# Nanobody design review: a putative transcriptional repressor from Streptococcus

Target, a putative transcriptional repressor from Streptococcus: MFDHERLKNRRLALNLRPKDIYVILGVTKATYANWESGARVPQEHDIKKLEMIFDVEEDYFIDKTHIVEVFPKLSDTNKRLVETYAHDLYLQQLESER

Starting nanobody, numbered sequentially along the chain: QVQLQESGGGLVQAGGSLRLSCTASGRGFSTYSMGWFRQAPGKDREFVAAISSKGRIADNAGSVKGRFTISRDNAKNTVYLQMNSLKPEDTAVYYCAAWRVRYDSGGGLDLYWGQGTQVTVSS

This is the structural model for those sequences.
């Protein structure tokens, strides 16, 4: 899930104004403000642009801990479904990388 | 301080191809992200494609999907935009840009623009 607080915090830590970012992105001030506030979620291609502008690694602005928080709360049946689906996707990924 | 010089623009028939070049003067080209933007008359400037200092690429998947390819040659201090299957809607002034986020004390952003090169696609 997109982490809008991490976006804002990264910009502030680098002492950048919103304009320093949205001018390069080619988006409106309002569009960028909505991403930082969490009012809107950027598309995948916009997330890639943000990663490139901030010179951060892939998925830097993605909260990967959501699954860690949610998975223990799932029923045993739903845990098994998630584990099976994740395994199947991983095998498909390996097949396409051949 | 970086100065950018674009070339390769011109007039081309729809369906044709052009390759834009942007050569940077100054040191540290390999540490900059490079990008292409375009602006048609009466419209806002539009992001076209960018390539980071580490070679990661971002493009505007909707308007240029699969037709434009950005690349860089650090030995020549040059970034390229290969434009294929050109359409009249691609007619614009194309601008090169270079930027670098400073992560030492103080922060901030270095941003430089080229003068632009005209691309005109006739039907």

All structures and binding changes described here are computational predictions, not experimental observations.

## CDR2 and CDR3 side chains

Round 1 put glutamate in place of Asp59 in the binder's CDR2: no appreciable change in predicted binding. Both side chains only grazed the target's His45 and Lys49, so lengthening the acid added no real contact. The starting design remained the baseline.

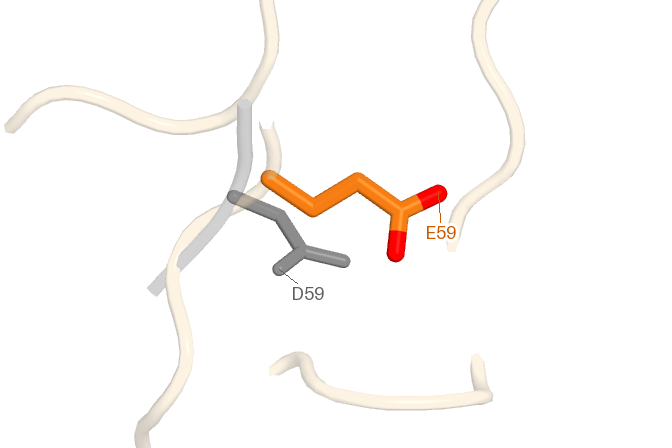
Glutamate (orange) in place of Asp59 (gray), with no target residue, blue in these close-ups, near enough to be drawn. Throughout, dashed lines are the polar contacts of just the one model drawn; a bond that most other predictions lack is treated as absent in the text.

In round 2, tyrosine in place of Arg56 in CDR2 was about neutral for predicted binding. Arginine had formed a salt bridge with the target's Glu51 and a hydrogen bond to its Val56 backbone, whereas tyrosine merely brushed target Met52. The contacts did not explain why that loss cost so little. Arg56 stayed.

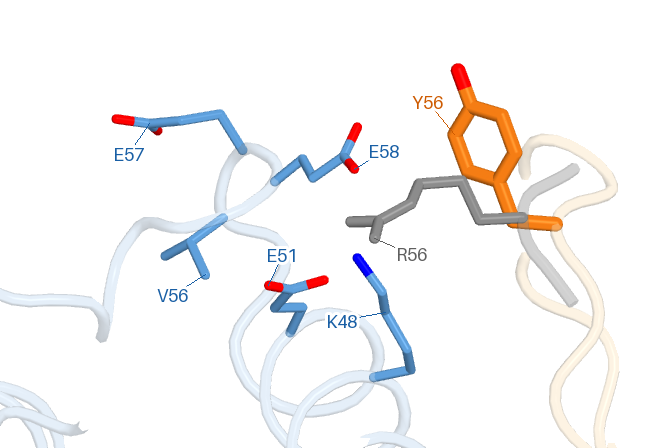
Tyrosine in place of Arg56, with target Lys48, Glu51, Val56 and Glu58.

Round 3 altered CDR3 with aspartate in place of Val101, and the binder's predicted grip loosened sharply. Valine had rested against the target's Leu14, while the variant could not be placed on the target with confidence. A charge is costly to bury against a hydrophobic side chain, which may have been the cause. The baseline stood.

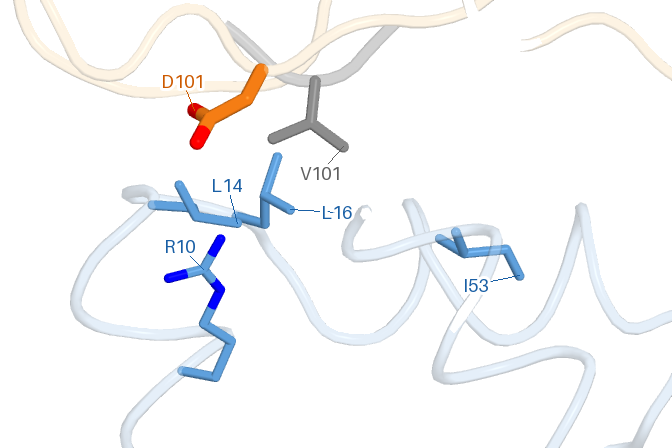
Aspartate in place of Val101, with target Arg10, Leu14, Leu16 and Ile53.

Proline in place of Leu111 in CDR3 weakened predicted binding in round 4 and was dropped. Leucine had only skimmed the target's Ile24, yet the variant had no reliable binding arrangement. Proline restricts the backbone and lacks an amide hydrogen, so it may have disturbed the loop's shape.

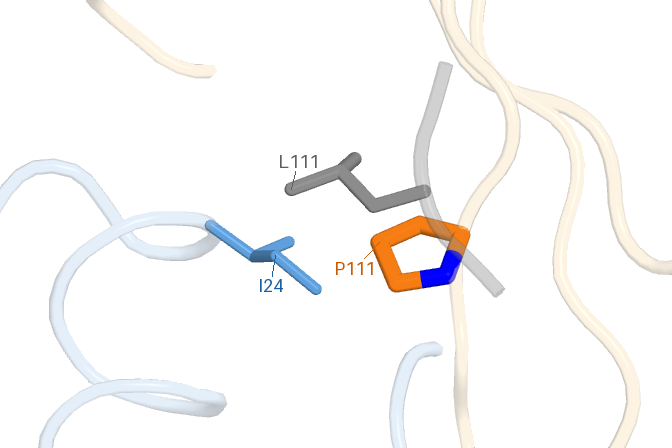
Proline in place of Leu111, with target Ile24.

With valine in place of Ala58 in CDR2, round 5 gave stronger predicted binding than the baseline. Alanine had touched the target's Lys49, and valine extended that contact to Lys48 and Met52, although the binder's Trp99 lost its packing against Met52. The branched side chain probably filled space beside the methionine and the hydrocarbon stems of the lysines. This variant became the baseline.

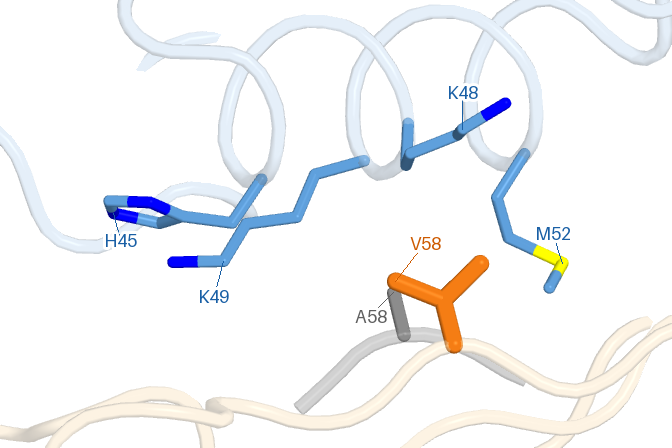
Valine in place of Ala58, with target His45, Lys48, Lys49 and Met52.

## CDR3 along the target's Leu14 and Ile24

Round 6 put glycine in place of Trp99 in CDR3: a worse binder by prediction. Tryptophan had lain against the target's Ile24, but glycine made no lasting contact, and the binder's Leu109 also came away from Ile24. Removing the large ring likely left a hydrophobic gap and a floppier loop. Trp99 was retained.

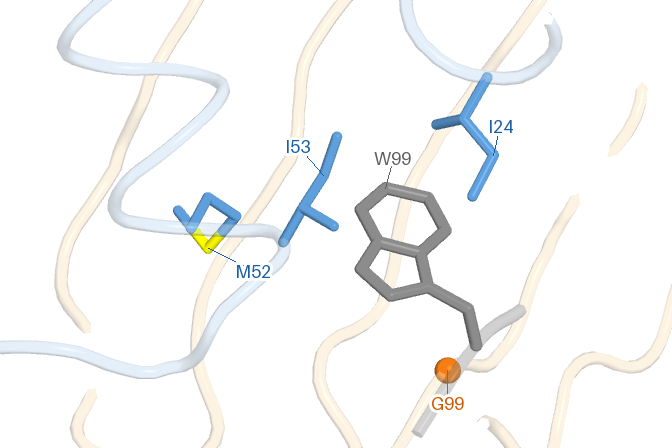
Glycine in place of Trp99, with target Ile24, Met52 and Ile53.

In round 7, glutamine in place of Gly107 in CDR3 was roughly neutral for computed binding. Glycine had sat at the fringe of the target's Leu14 and Asn15, and glutamine settled against Leu14. There appeared to be room for a side chain but little reward for it, and the baseline was unchanged.

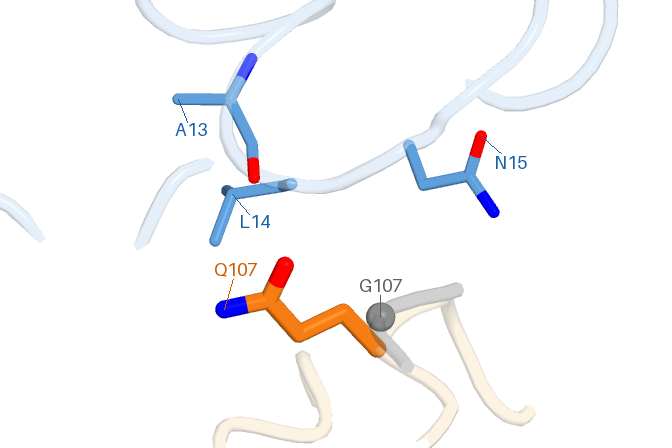
Glutamine in place of Gly107, with target Ala13, Leu14 and Asn15.

In round 8, the binder took lysine in place of Val101, and its modelled hold became much looser. Valine's contact with target Leu14 gave way to a complex with no dependable placement, as had happened with aspartate. Since both charges fared badly, the likely problem was charge itself on this nonpolar patch. The lysine was discarded.

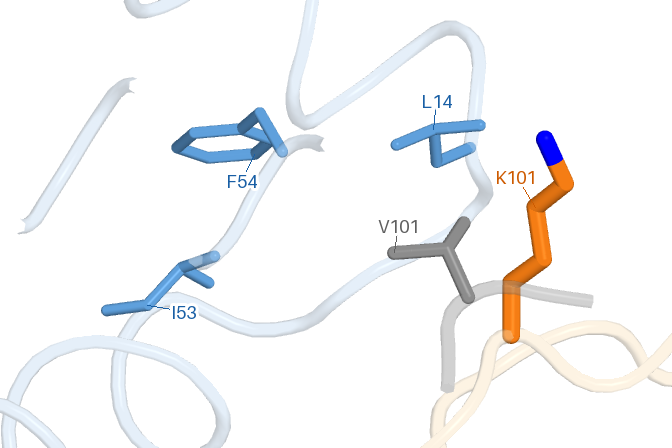
Lysine in place of Val101, with target Leu14, Ile53 and Phe54.

Proline in place of Leu111, repeated in round 9 on the baseline carrying Val58, again weakened predicted binding and was set aside. Here leucine had no consistent target contact to lose, yet the variant's position on the target was still uncertain. That supported an indirect effect through the conformation of CDR3.

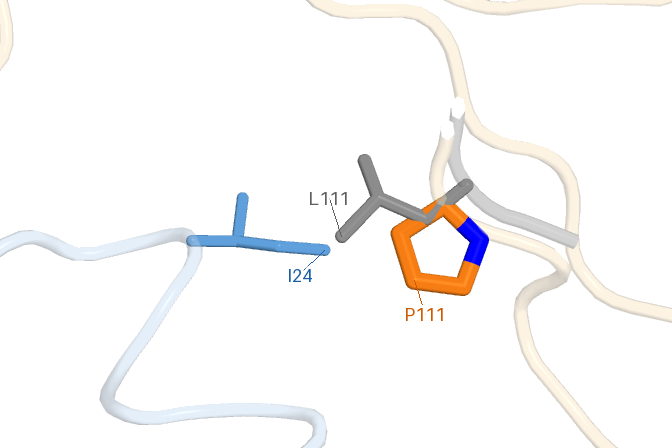
Proline in place of Leu111, shown beside target Ile24.

## Positions near the target's Glu51 and Asp20

With histidine in place of Arg56, round 10 gave predicted binding about as strong as the baseline's. Arginine had made a salt bridge with target Glu51 and leaned on Glu51 and Glu58, but it also lay near the like charge of target Lys48. Histidine hardly reached target Met52, against which the binder's Trp99 packed once more. Relief from repulsion and the restored packing may have offset the lost bridge. The baseline kept arginine.

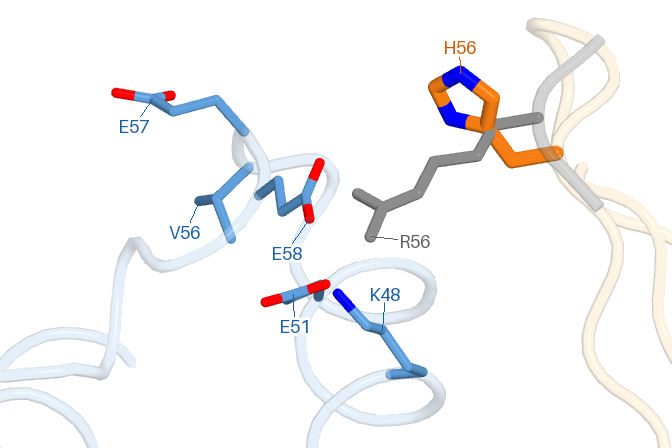
Histidine in place of Arg56, with target Lys48, Glu51, Val56 and Glu58.

Round 11 put arginine in place of Leu111: a poorer predicted binder. Leucine had made no steady contact, whereas arginine hydrogen-bonded to the target's Asp20 backbone and lay against its Ile24. The binder's Tyr103 and Leu109 gained packing with target Arg10 and Leu16 respectively, while its Arg56 lost packing with Glu51. These mostly added contacts did not explain the decline, though leucine may simply have supported the loop better. Leu111 stayed.

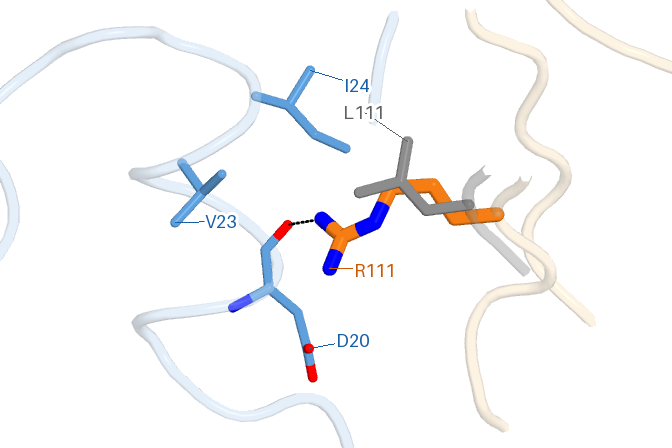
Arginine in place of Leu111, with target Asp20, Val23 and Ile24.

## The target's Arg10, Leu14 and Phe54 patch

In round 12, alanine in place of Val101 made little difference to predicted binding and was not adopted. Alanine kept the contact with target Leu14 and added Phe54. The binder's Trp99 and Leu109 left target Ile24 for Met52 and Leu16 respectively, its Tyr103 gained target Arg10, and its Arg56 lost packing with Glu51. The exchanges seemed to balance, and a small nonpolar residue was tolerated where charged ones had not been.

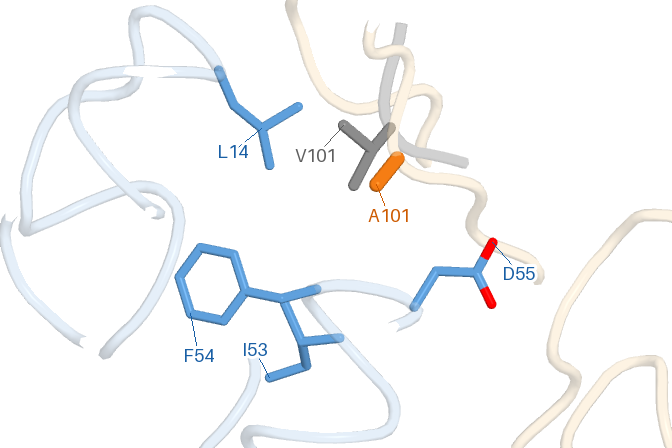
Alanine in place of Val101, with target Leu14, Ile53, Phe54 and Asp55.

Round 13 altered CDR3 with tryptophan in place of Tyr103, and the expected grip stayed much as it was. Tyrosine had rested on target Leu14, the larger ring also covered Arg10, and the binder's Trp99 regained target Met52. The extra aromatic surface brought no clear benefit, so Tyr103 remained.

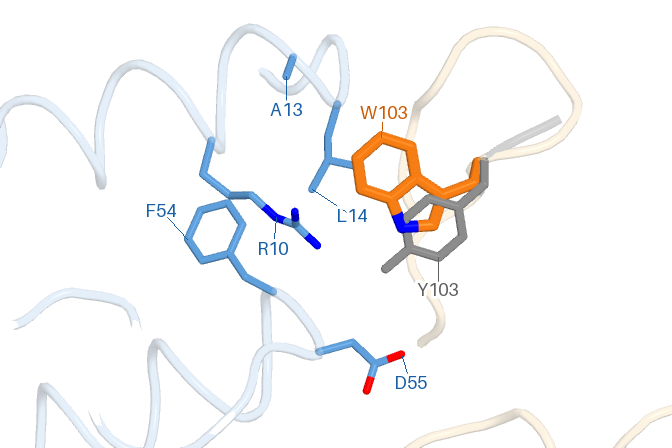
Tryptophan in place of Tyr103, with target Arg10, Ala13, Leu14 and Phe54.

## Around the target's Met52

Isoleucine in place of Ala50 in CDR2 weakened modelled binding in round 14. Alanine had sat against target Met52, and isoleucine reached Lys49 as well, but the binder's Arg56 lost packing with target Glu51. The added bulk may have crowded an already snug fit and shifted CDR2. Ala50 was kept.

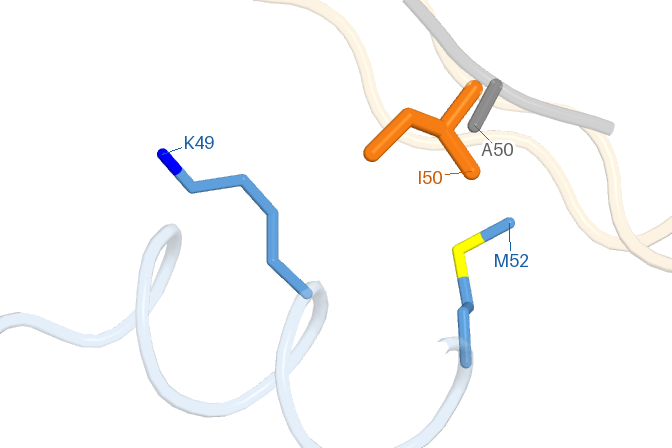
Isoleucine in place of Ala50, with target Lys49 and Met52.

With valine in place of Ser33 in CDR1, the round 15 variant was predicted to bind more strongly than the baseline. Serine had scarcely met target Met52, while valine pressed against both Met52 and Asp55. The binder's Trp99 also gained packing with Met52 and hydrogen bonds to the target backbone at Met52 and Ile53. Valine may have helped both by offering nonpolar surface and by seating the tryptophan. Val33 joined Val58 in the baseline.

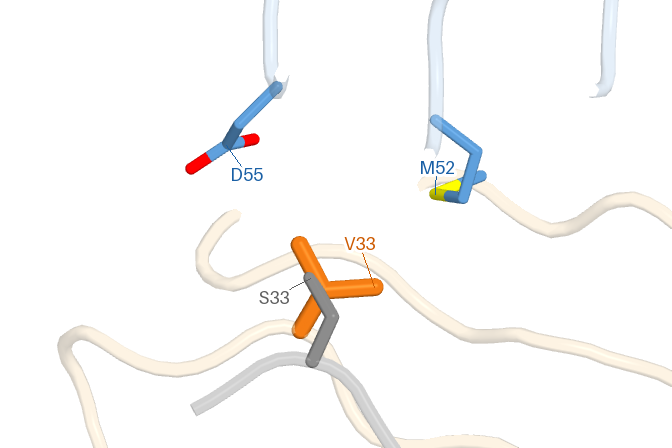
Valine in place of Ser33, with target Met52 and Asp55.

## The helix ends at target Leu14 and Phe54

Round 16 put glutamate in place of Gly108 in CDR3: a far worse predicted binder. Glycine had made a backbone-to-backbone hydrogen bond with target Leu14, whereas glutamate kept only a glancing contact, and the binder's Val33 lost target Met52. Such a close approach may require glycine's small size or backbone freedom, although the new charge could also have contributed. The substitution was dropped.

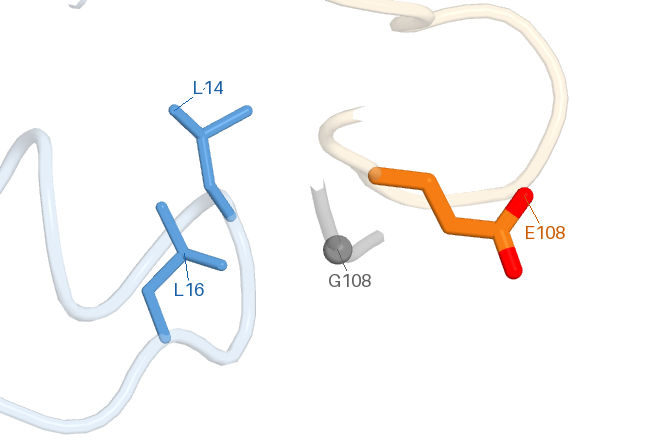
Glutamate in place of Gly108, with target Leu14 and Leu16.

In round 17, serine in place of Arg56 hurt predicted binding and was not kept. Arginine, though close to target Lys48, had paired with Glu51 and lain against Glu58, while serine only grazed target Met52. The binder's Leu109 gained target Leu16, and its Leu111 lost a contact it had in this baseline with Ile24. Tyrosine and histidine had given up the salt bridge without penalty, so serine's small size or the changed baseline may have made the difference.

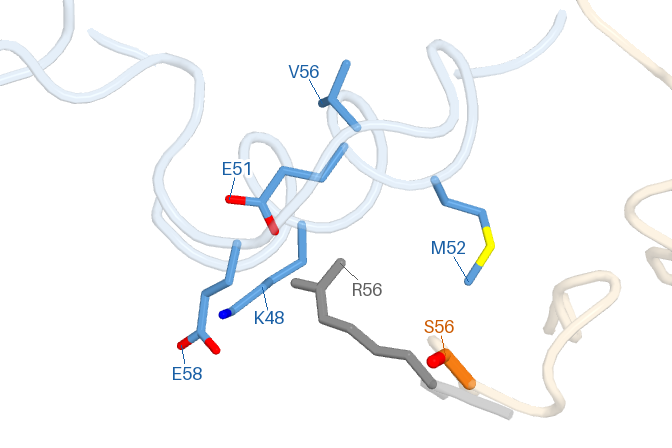
Serine in place of Arg56, with target Lys48, Glu51, Met52 and Glu58.

Round 18 altered the binder with proline in place of Val101, and its predicted grip tightened. Proline kept valine's contacts with target Leu14 and Phe54 and added Asp55. The binder's Arg56 regained its hydrogen bond to the target's Val56 backbone, and its Leu109 moved from Ile24 to Leu16. Meanwhile its Val33 lost target Met52, and its Tyr103 lost a hydrogen bond to Arg10. Proline is nonpolar like valine and alanine, and its ring may also have held CDR3 in a suitable shape. The substitution was carried forward.

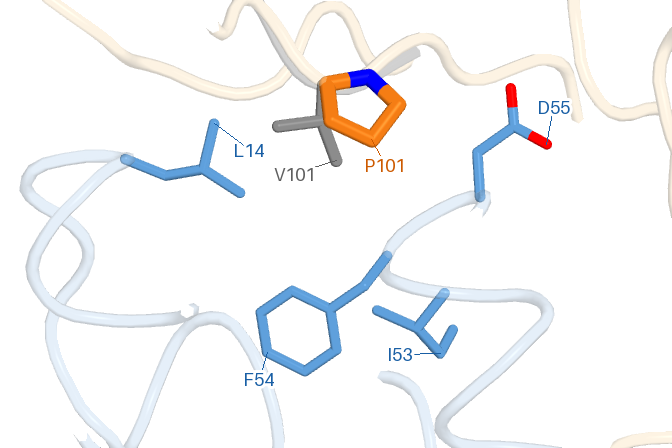
Proline in place of Val101, with target Leu14, Ile53, Phe54 and Asp55.

## The interface as a whole

The best design overall: QVQLQESGGGLVQAGGSLRLSCTASGRGFSTYVMGWFRQAPGKDREFVAAISSKGRIVDNAGSVKGRFTISRDNAKNTVYLQMNSLKPEDTAVYYCAAWRPRYDSGGGLDLYWGQGTQVTVSS

This design carried valine in place of Ser33, valine in place of Ala58 and proline in place of Val101. It was predicted to bind far better than the starting nanobody, with moderate confidence in the modelled interface.

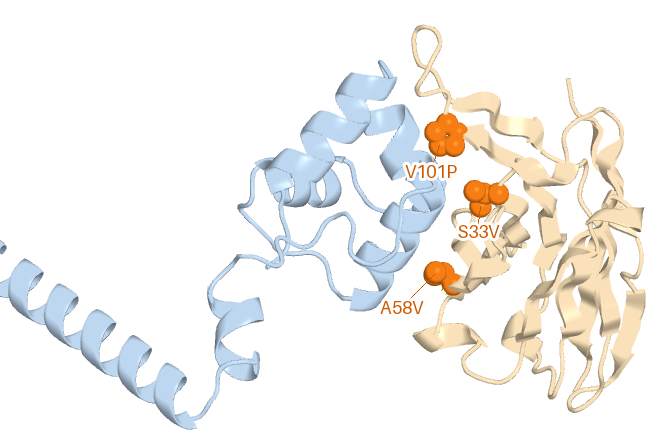
The final complex, with the target in pale blue, the binder in pale orange and the substituted side chains as orange spheres.

The predictions favored compact nonpolar side chains along the target's Lys48 to Asp55 stretch: valine at binder positions 33 and 58, alanine at 50 and proline at 101, which also reached target Leu14. They favored a large ring at 99, where tryptophan engaged target Met52 and Ile53, and glycine at 108 for the backbone bond to Leu14. Leucine was preferred at 111, while position 56 accepted arginine, tyrosine or histidine. The binder's Phe37, Phe47, Gly106 and Leu109 met target Ile24, Lys49, Asn15 and Leu16 respectively, but were never varied.

The substitutions tried at binder positions 59, 103 and 107 offered no clear gain. The predictions favored avoiding either charge at 101, glycine at 99, glutamate at 108, isoleucine's bulk at 50, serine at 56, and proline or arginine at 111.